An exposed phenylalanine, flanked by leucines and acidic side chains, marked the helical binding site on the target, an HPt domain-containing protein from Streptomyces. The binder was a nanobody (VHH). All structures and effects reported here came from a structural model and are plausible predictions that no experiment has checked.

Target sequence: MPTTPVLNPQVVQELVDSLEAPFVIELVNTFLEDSPQLVDQIHQGIQDNETEQVHRAAHTLKSLSKTFGLEQLGPLCQELEKLSAHGELSEGTTSAAKDTETAYRHARQAMADLRQELAPVTAHSSRPRES

Starting nanobody: QVQLVESGGGLVQAEGSLRLSCLVSGDLGYLYIMGWYRQAPGKQREFVARIGPRGITEYADSVRGRFTISKDNSKKTLYLQMGSLQPEDTAVYYCRLVGDRDYWGQGTQVTVSS

The two are predicted to dock like this:
């Protein structure tokens, strides 16, 4: 069984060290807001035999995966990118997209958890009053 | 591969202004943070300013109110408008992009004379 994490804690730590929590939260929010449409575009592209649409969406989701260290999702996006770079979409592409969606759901949960871990106030309270 | 090339540095009198540019080339990926850092002789590199994918900015306290970071996505260029320059702003200024990898430019020298 592979021991590859859903979210690489070393990549996350490097982001936090470099950018501080508020900017990492901005990156995470952007992922959570923008990534569902990439998954939708992959499925729609396969349904409609739109090879370039699948390729662009897979490429973008791969780039997002590398930014955060989403190490289960990233390789699957790379495989979709390859399968959609040349020729027609196949049943192999549909199978890869299904695997990608499963990994994406795990990635999404890990990113939501990361956002909660980075929040400036613990998960139980509102923002403290500022002086 | 992503490459960052700074320009716009030079010698300027105290209280003067400069605008630094950082031209970005290559495949940037979808999501990235850009920023400026600086290193004075004998000191550690320090954060100056950063700008997020949705345009939120952050500045070091020492430059807040005097420097403005901005970007032009169509030209793939990051800017640092530096005003009210002081001798302590003298440093090599580096462009940085944090995306799928961490990229640094080679730097541009800014020298502020009194």
């Amino acid at each position: 069984m592979p021991t590859t994490p859903v979210l690489n804690p070393q990549v996350v730590q490097e982001l936090v060290d470099s950018l501080e929590a508020p900017f990492v939260i901005e990156l995470v929010n952007t992922f959570l807001e923008d990534s569902p449409q990439l998954v939708d575009q992959i499925h729609q592209g396969i349904q409609d035999n739109e090879t370039e649409q699948v390729h662009r969406a897979a490429h973008t989701l791969k780039s997002l995966s590398k930014t955060f260290g989403l190490e289960q999702l990233g390789p699957l996006c790379q495989e979709l990118e390859k399968l959609s770079a040349h020729g027609e979409l196949s049943e192999g592409t549909t199978s890869a997209a299904k695997d990608t969606e499963t990994a994406y759901r795990h990635a999404r949960q890990a990113m939501a958890d990361l956002r909660q871990e980075l929040a400036p106030v613990t998960a139980h309270s509102s923002r403290p009053r500022e002086s | 591969q992503v490459q960052l090339v700074e320009s716009g540095g030079g010698l300027v009198q105290a209280e003067g202004s400069l605008r630094l540019s950082c031209l970005v080339s290559g495949d940037l990926g979808y999501l990235y943070i850009m920023g400026w850092y600086r290193q004075a002789p004998g000191k550690q590199r320090e954060f100056v300013a950063r700008i997020g994918p949705r345009g939120i900015t952050e500045y070091a306290d020492s430059v807040r109110g005097r420097f403005t970071i901005s970007k032009d996505n169509s030209k793939k260029t990051l800017y640092l408008q530096m005003g009210s320059l002081q001798p302590e702003d003298t440093a090599v200024y580096y462009c940085r992009l944090v995306g799928d990898r961490d990229y640094w430019g080679q730097g541009t020298q800014v020298t502020v004379s009194s």

Numbering ran sequentially along each chain, without an antibody scheme. That phenylalanine, target F23, initially met binder I33 in CDR1 and R50 and E58 in CDR2. Each design was compared with the parent sequence, the best one up to that point.

The first design carried Y30L in CDR1. The tyrosine had rested against target D34, T60 and L64, hydrogen bonding to D34 and, through its backbone, to S63. Predicted affinity decreased. Leucine reached only target T60, probably lacking the size to span this patch, and the tyrosine stayed.

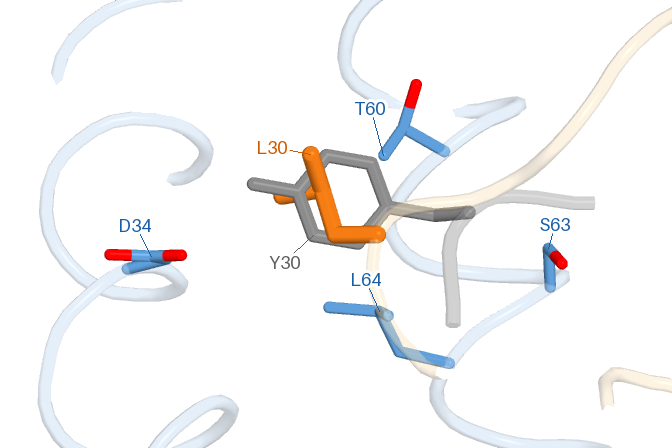
Y30L beside target D34, T60, S63 and L64, with the old side chain in gray, the new one in orange and target residues in blue. The close-ups each come from a single predicted structure, whose polar contacts are dashed; the description keeps to bonds found in a majority of the models.

R50K changed a CDR2 arginine that lay against target L19 and F23 and hydrogen bonded to the backbone of S18. The modelled interaction was essentially unchanged, and the parent sequence was kept. Lysine still touched target F23 and bonded to the backbone of L19 instead, suggesting that either long, positive side chain could serve.

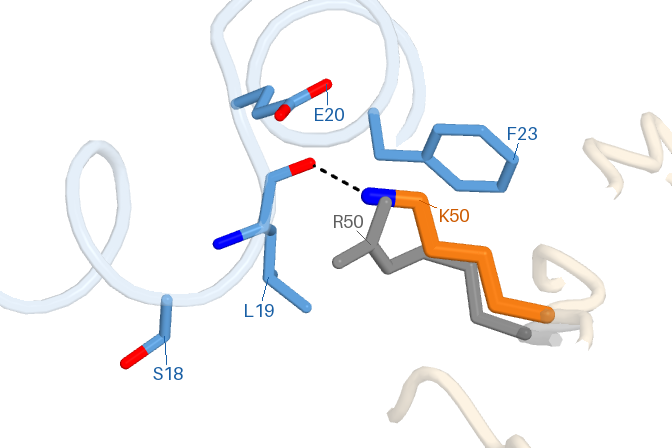
R50K with target S18, L19, E20 and F23.

G29N/I56L altered two loops. In CDR1, G29 had only grazed target S63, while I56 in CDR2 had leaned on target E26. This design was expected to be a much stronger binder and became the parent sequence. Binder N29 hydrogen bonded to target S63 and touched L64, and binder L56 spread across target P22, F23 and E26. Target E26 also gained contacts with binder R54 and the G55 backbone. Binder Y30 exchanged target T60 for T30 and lost both hydrogen bonds. Fuller coverage of the site probably helped, although neither mutation could be credited alone.

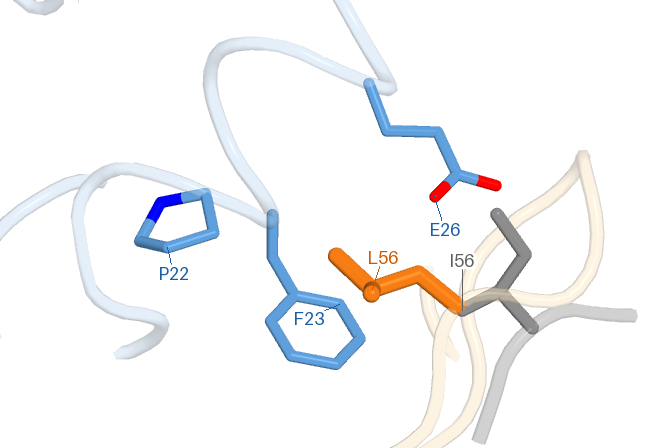
I56L with target P22, F23 and E26.

L56N then replaced the leucine covering target P22, F23 and E26. The predicted effect was negative. Asparagine kept the latter two contacts and hydrogen bonded to target E26, but P22 was uncovered and the binder G55 backbone bond disappeared. The proline and phenylalanine rings seemed better matched by the nonpolar leucine, which was retained.

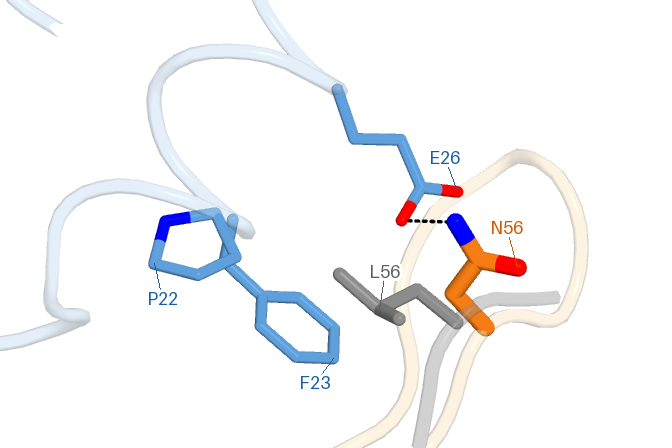
L56N beside target P22, F23 and E26.

N29Q lengthened the CDR1 amide that bonded to target S63 and touched L64. The modelled interaction got weaker. Glutamine merely brushed target S63 and T67, and binder D27 lost its hydrogen bond to target H59. The extra methylene probably carried the amide out of bonding position, and asparagine remained.

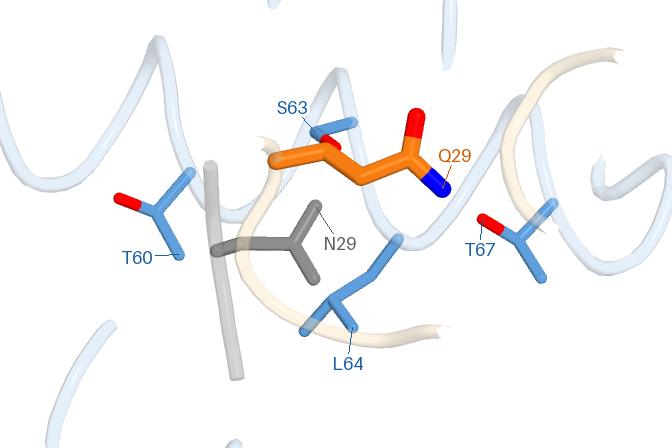
N29Q among target T60, S63, L64 and T67.

E58D shortened an acidic CDR2 residue resting on target F23. Predicted affinity increased, and the mutation joined the parent sequence. Aspartate still touched target F23 and sat near the like charge of E20, normally an unfavorable arrangement, so the contacts did not explain the gain.

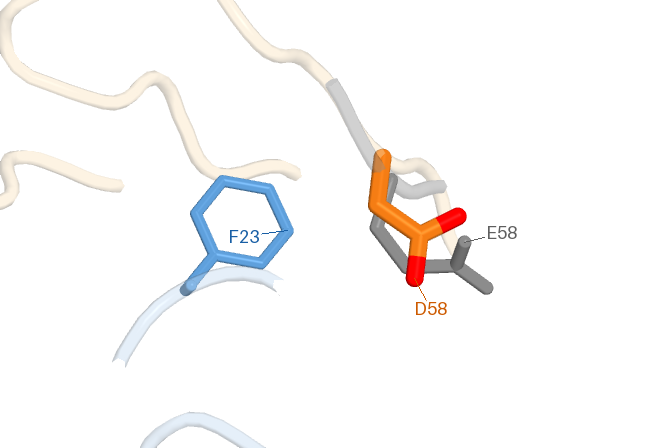
E58D next to target F23.

R54L removed a CDR2 arginine that formed salt bridges with target E33 and D34, lay along E26 and T30, and made a backbone hydrogen bond to E26. The design was expected to be a far weaker binder and was dropped. In an altered pose, leucine touched only target T30 and L64, while binder P53 and G55 each lost a contact. A positive charge facing this acidic stretch likely helped hold the loop in place.

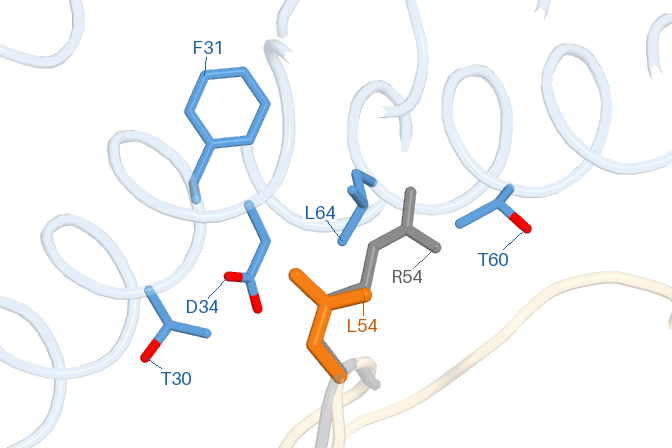
R54L with target T30, F31, D34, T60 and L64, the old binder overlaid on the new pose.

Y30S returned to the CDR1 tyrosine, now lying against target T30, D34 and L64. Predicted affinity fell, leaving the parent sequence unchanged. Serine hydrogen bonded to target D34 but gave up the ring's packing, although binder L31 picked up target F31 and T67. Together with Y30L, this suggested that the broad aromatic surface mattered more than a bond to the aspartate.

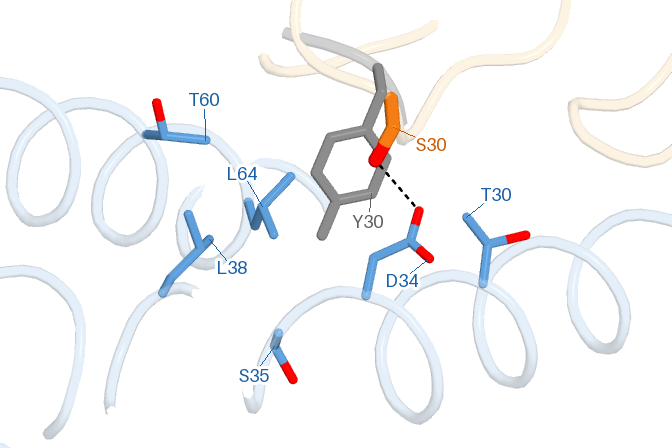
Y30S with target T30, D34, S35, L38, T60 and L64.

I33Y/R50L changed two residues that both touched target L19 and F23. The isoleucine had also met target L27, and the arginine had bonded to the S18 backbone. The predicted effect was strongly negative, and neither mutation was kept. Tyrosine preserved the isoleucine's contacts and bonded to target E26, whereas leucine touched only L19. Binder G55 and L56 lost their backbone bonds to target E26. Crowding by the ring, loss of the arginine, or both could have been responsible.

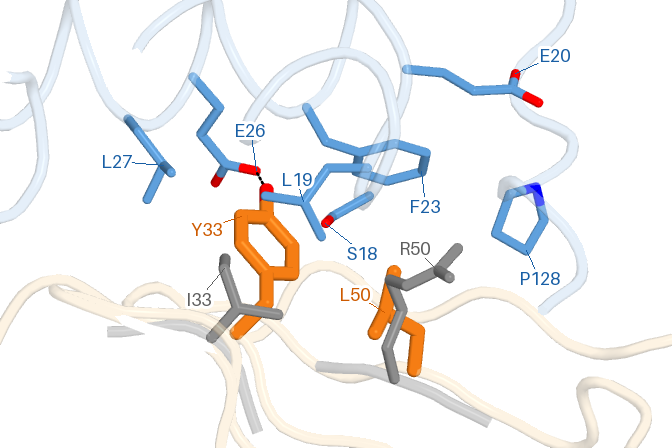
I33Y/R50L with target S18, L19, E20, F23, E26, L27 and P128.

Y32T replaced a CDR1 tyrosine that had only glancing contact with target L27. The modelled interaction weakened, so the tyrosine stayed. Threonine was equally peripheral, but binder Y30 lost target T30 and D34, and binder L31 lost target L27. The ring may have worked indirectly, supporting the loop shape that presented its neighbors.

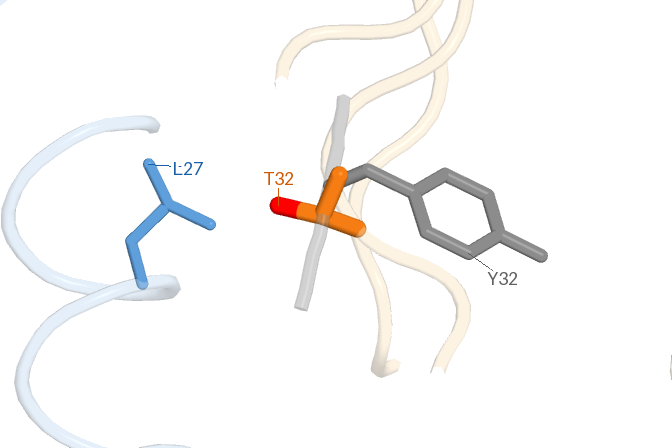
Y32T near target L27.

L31W enlarged the CDR1 leucine nestled among target L27, T30, L64 and F68. Predicted affinity decreased sharply, and the design was set aside. Tryptophan lay against target T60, S63 and L64 instead, and binder N29 and Y30 both lost touch with target L64. The indole was probably too large for the hydrophobic recess that leucine occupied.

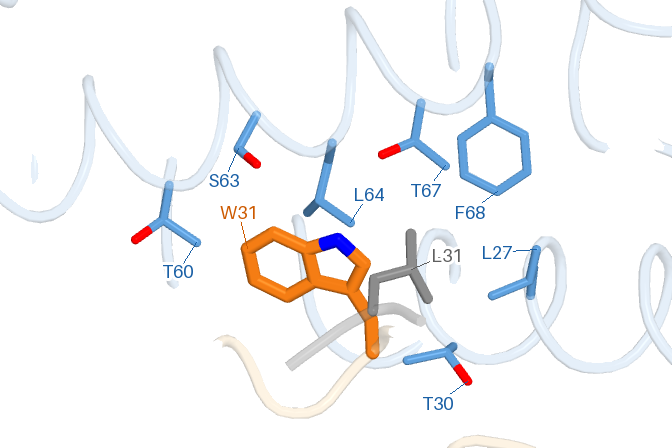
L31W among target L27, T30, T60, S63, L64, T67 and F68.

In CDR3, D100S changed an aspartate that touched target K66 and made a backbone hydrogen bond to T67. The result was expected to be a weaker binder and was not carried forward. Serine kept the backbone bond but lost the lysine contact, which may have benefited from the opposing charges.

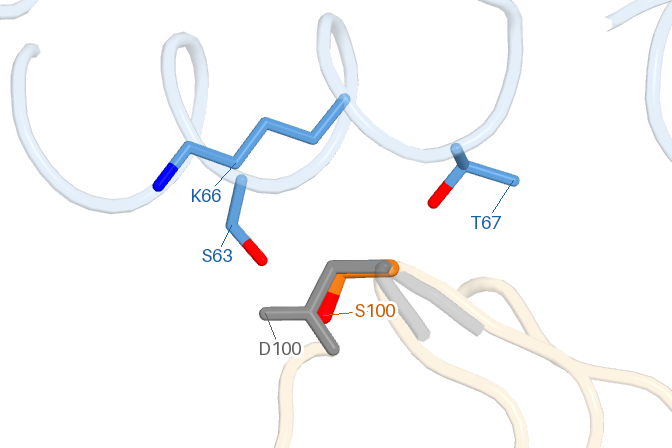
D100S with target S63, K66 and T67.

Y30S/D100A replaced both the tyrosine against target T30, D34 and L64 and the aspartate beside target K66 and T67. The predicted effect was negative, and the parent sequence stood. Serine again bonded to target D34, and alanine preserved both of the aspartate's contacts. Elsewhere, hydrogen bonds from binder R50 and R96 to target S18, and from binder G99 to target T67, disappeared. Y30S had been unfavorable alone and could have accounted for the decline, leaving the alanine's role uncertain.

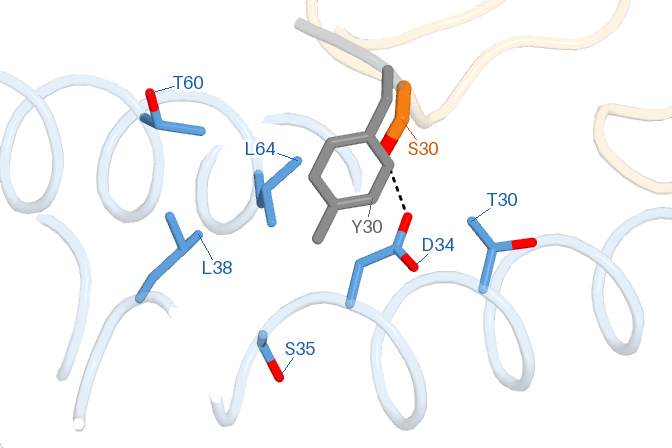
Y30S beside target T30, D34, S35, L38, T60 and L64.

I33V trimmed one carbon from the CDR1 residue facing target L19, F23 and L27. The modelled interaction got stronger, making this the new parent sequence. Valine held all three contacts, while binder L31 gained target F31 and T67 and binder D100 bonded to target S63. The binder G55 backbone bond was lost. The smaller side chain may have let the neighboring loops settle more closely against the helices.

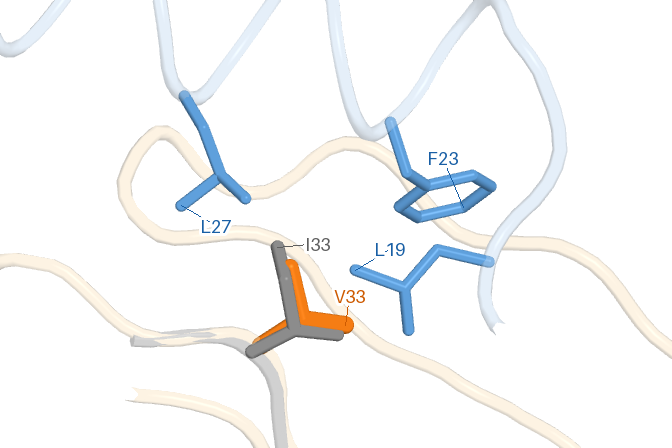
I33V against target L19, F23 and L27.

V98I added a carbon to the CDR3 valine touching target L19. Predicted affinity stayed about level, and valine was retained. Isoleucine met the same leucine, and the binder G55 bond to target E26 returned as the binder D100 bond to target S63 vanished. The added bulk apparently found little more to cover.

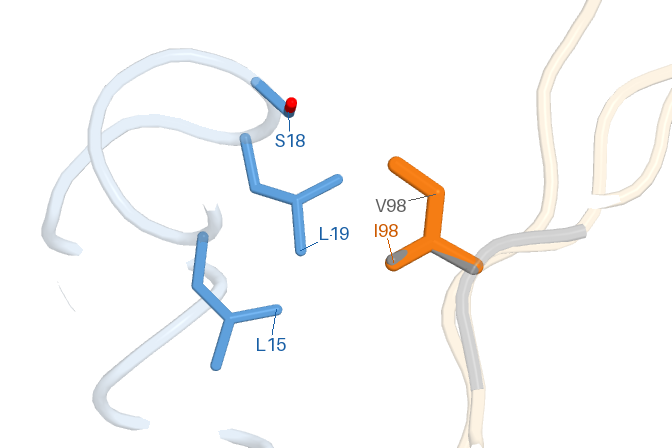
V98I with target L15, S18 and L19.

G52Y placed a ring at a CDR2 glycine that had scarcely reached target F23 and E26. The modelled interaction became much weaker, and glycine stayed. Tyrosine lay on target F23, but binder V33 lost that contact, binder R50 came away from target L19, and binder L31 left target T67. Despite some new contacts from binder N29 and Y30, the ring probably disrupted an already close fit.

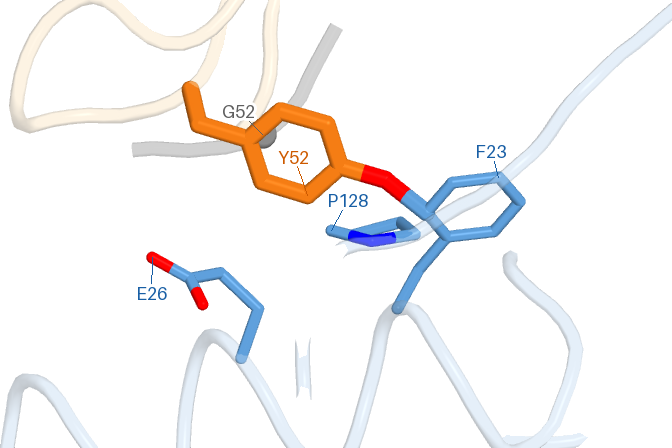
G52Y with target F23, E26 and P128.

R50T shortened the arginine that spanned target L19 and F23 and bonded to the S18 backbone. Predicted affinity decreased, and the mutation was discarded. Threonine touched only target F23, and binder G99 and D100 lost hydrogen bonds to target T67 and S63, respectively. Since lysine had been tolerated, the position appeared to need enough length to offer a hydrogen bond to the target backbone.

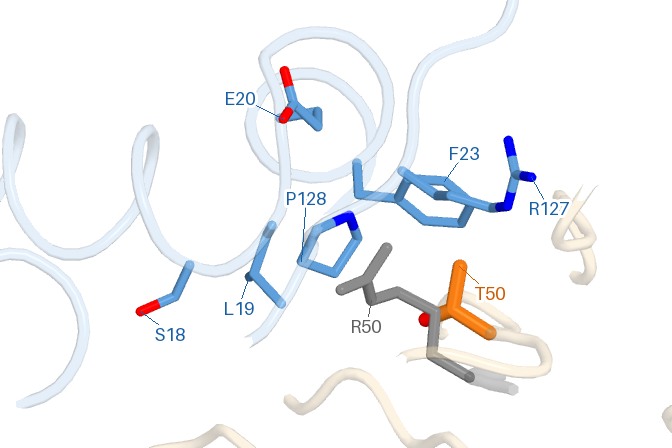
R50T with target S18, L19, E20, F23, R127 and P128.

The best design overall carried G29N/I33V/I56L/E58D and was expected to be a much stronger binder than the starting nanobody.

Final sequence: QVQLVESGGGLVQAEGSLRLSCLVSGDLNYLYVMGWYRQAPGKQREFVARIGPRGLTDYADSVRGRFTISKDNSKKTLYLQMGSLQPEDTAVYYCRLVGDRDYWGQGTQVTVSS

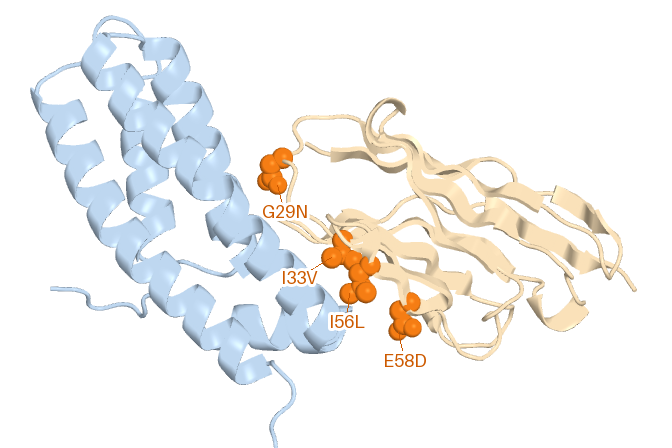
The final complex, with the target in pale blue, the binder in pale orange and side chains that differ from the start as orange spheres.

Taken together, the predictions favored modestly sized aliphatic side chains over the target's hydrophobic surface: leucine at binder position 31 among target L27, L64 and F68, valine at 33 against target L19, F23 and L27, and leucine at 56 over target P22 and F23. Either valine or isoleucine suited binder position 98. Tyrosine was preferred at 30, probably for its broad packing, and at 32, perhaps for loop support.

Around that core, the predictions favored polar binder residues of suitable reach: asparagine at 29 for target S63, arginine or lysine at 50 for the target backbone at S18 or L19, arginine at 54 facing the acidic patch around target E33, and aspartate at 58 and 100. They most strongly disfavored a bulky ring at binder position 31 or 52, leucine in place of R54, and the I33Y/R50L pair. They also weighed against trading existing packing for a new hydrogen bond, as with serine at 30 or asparagine at 56.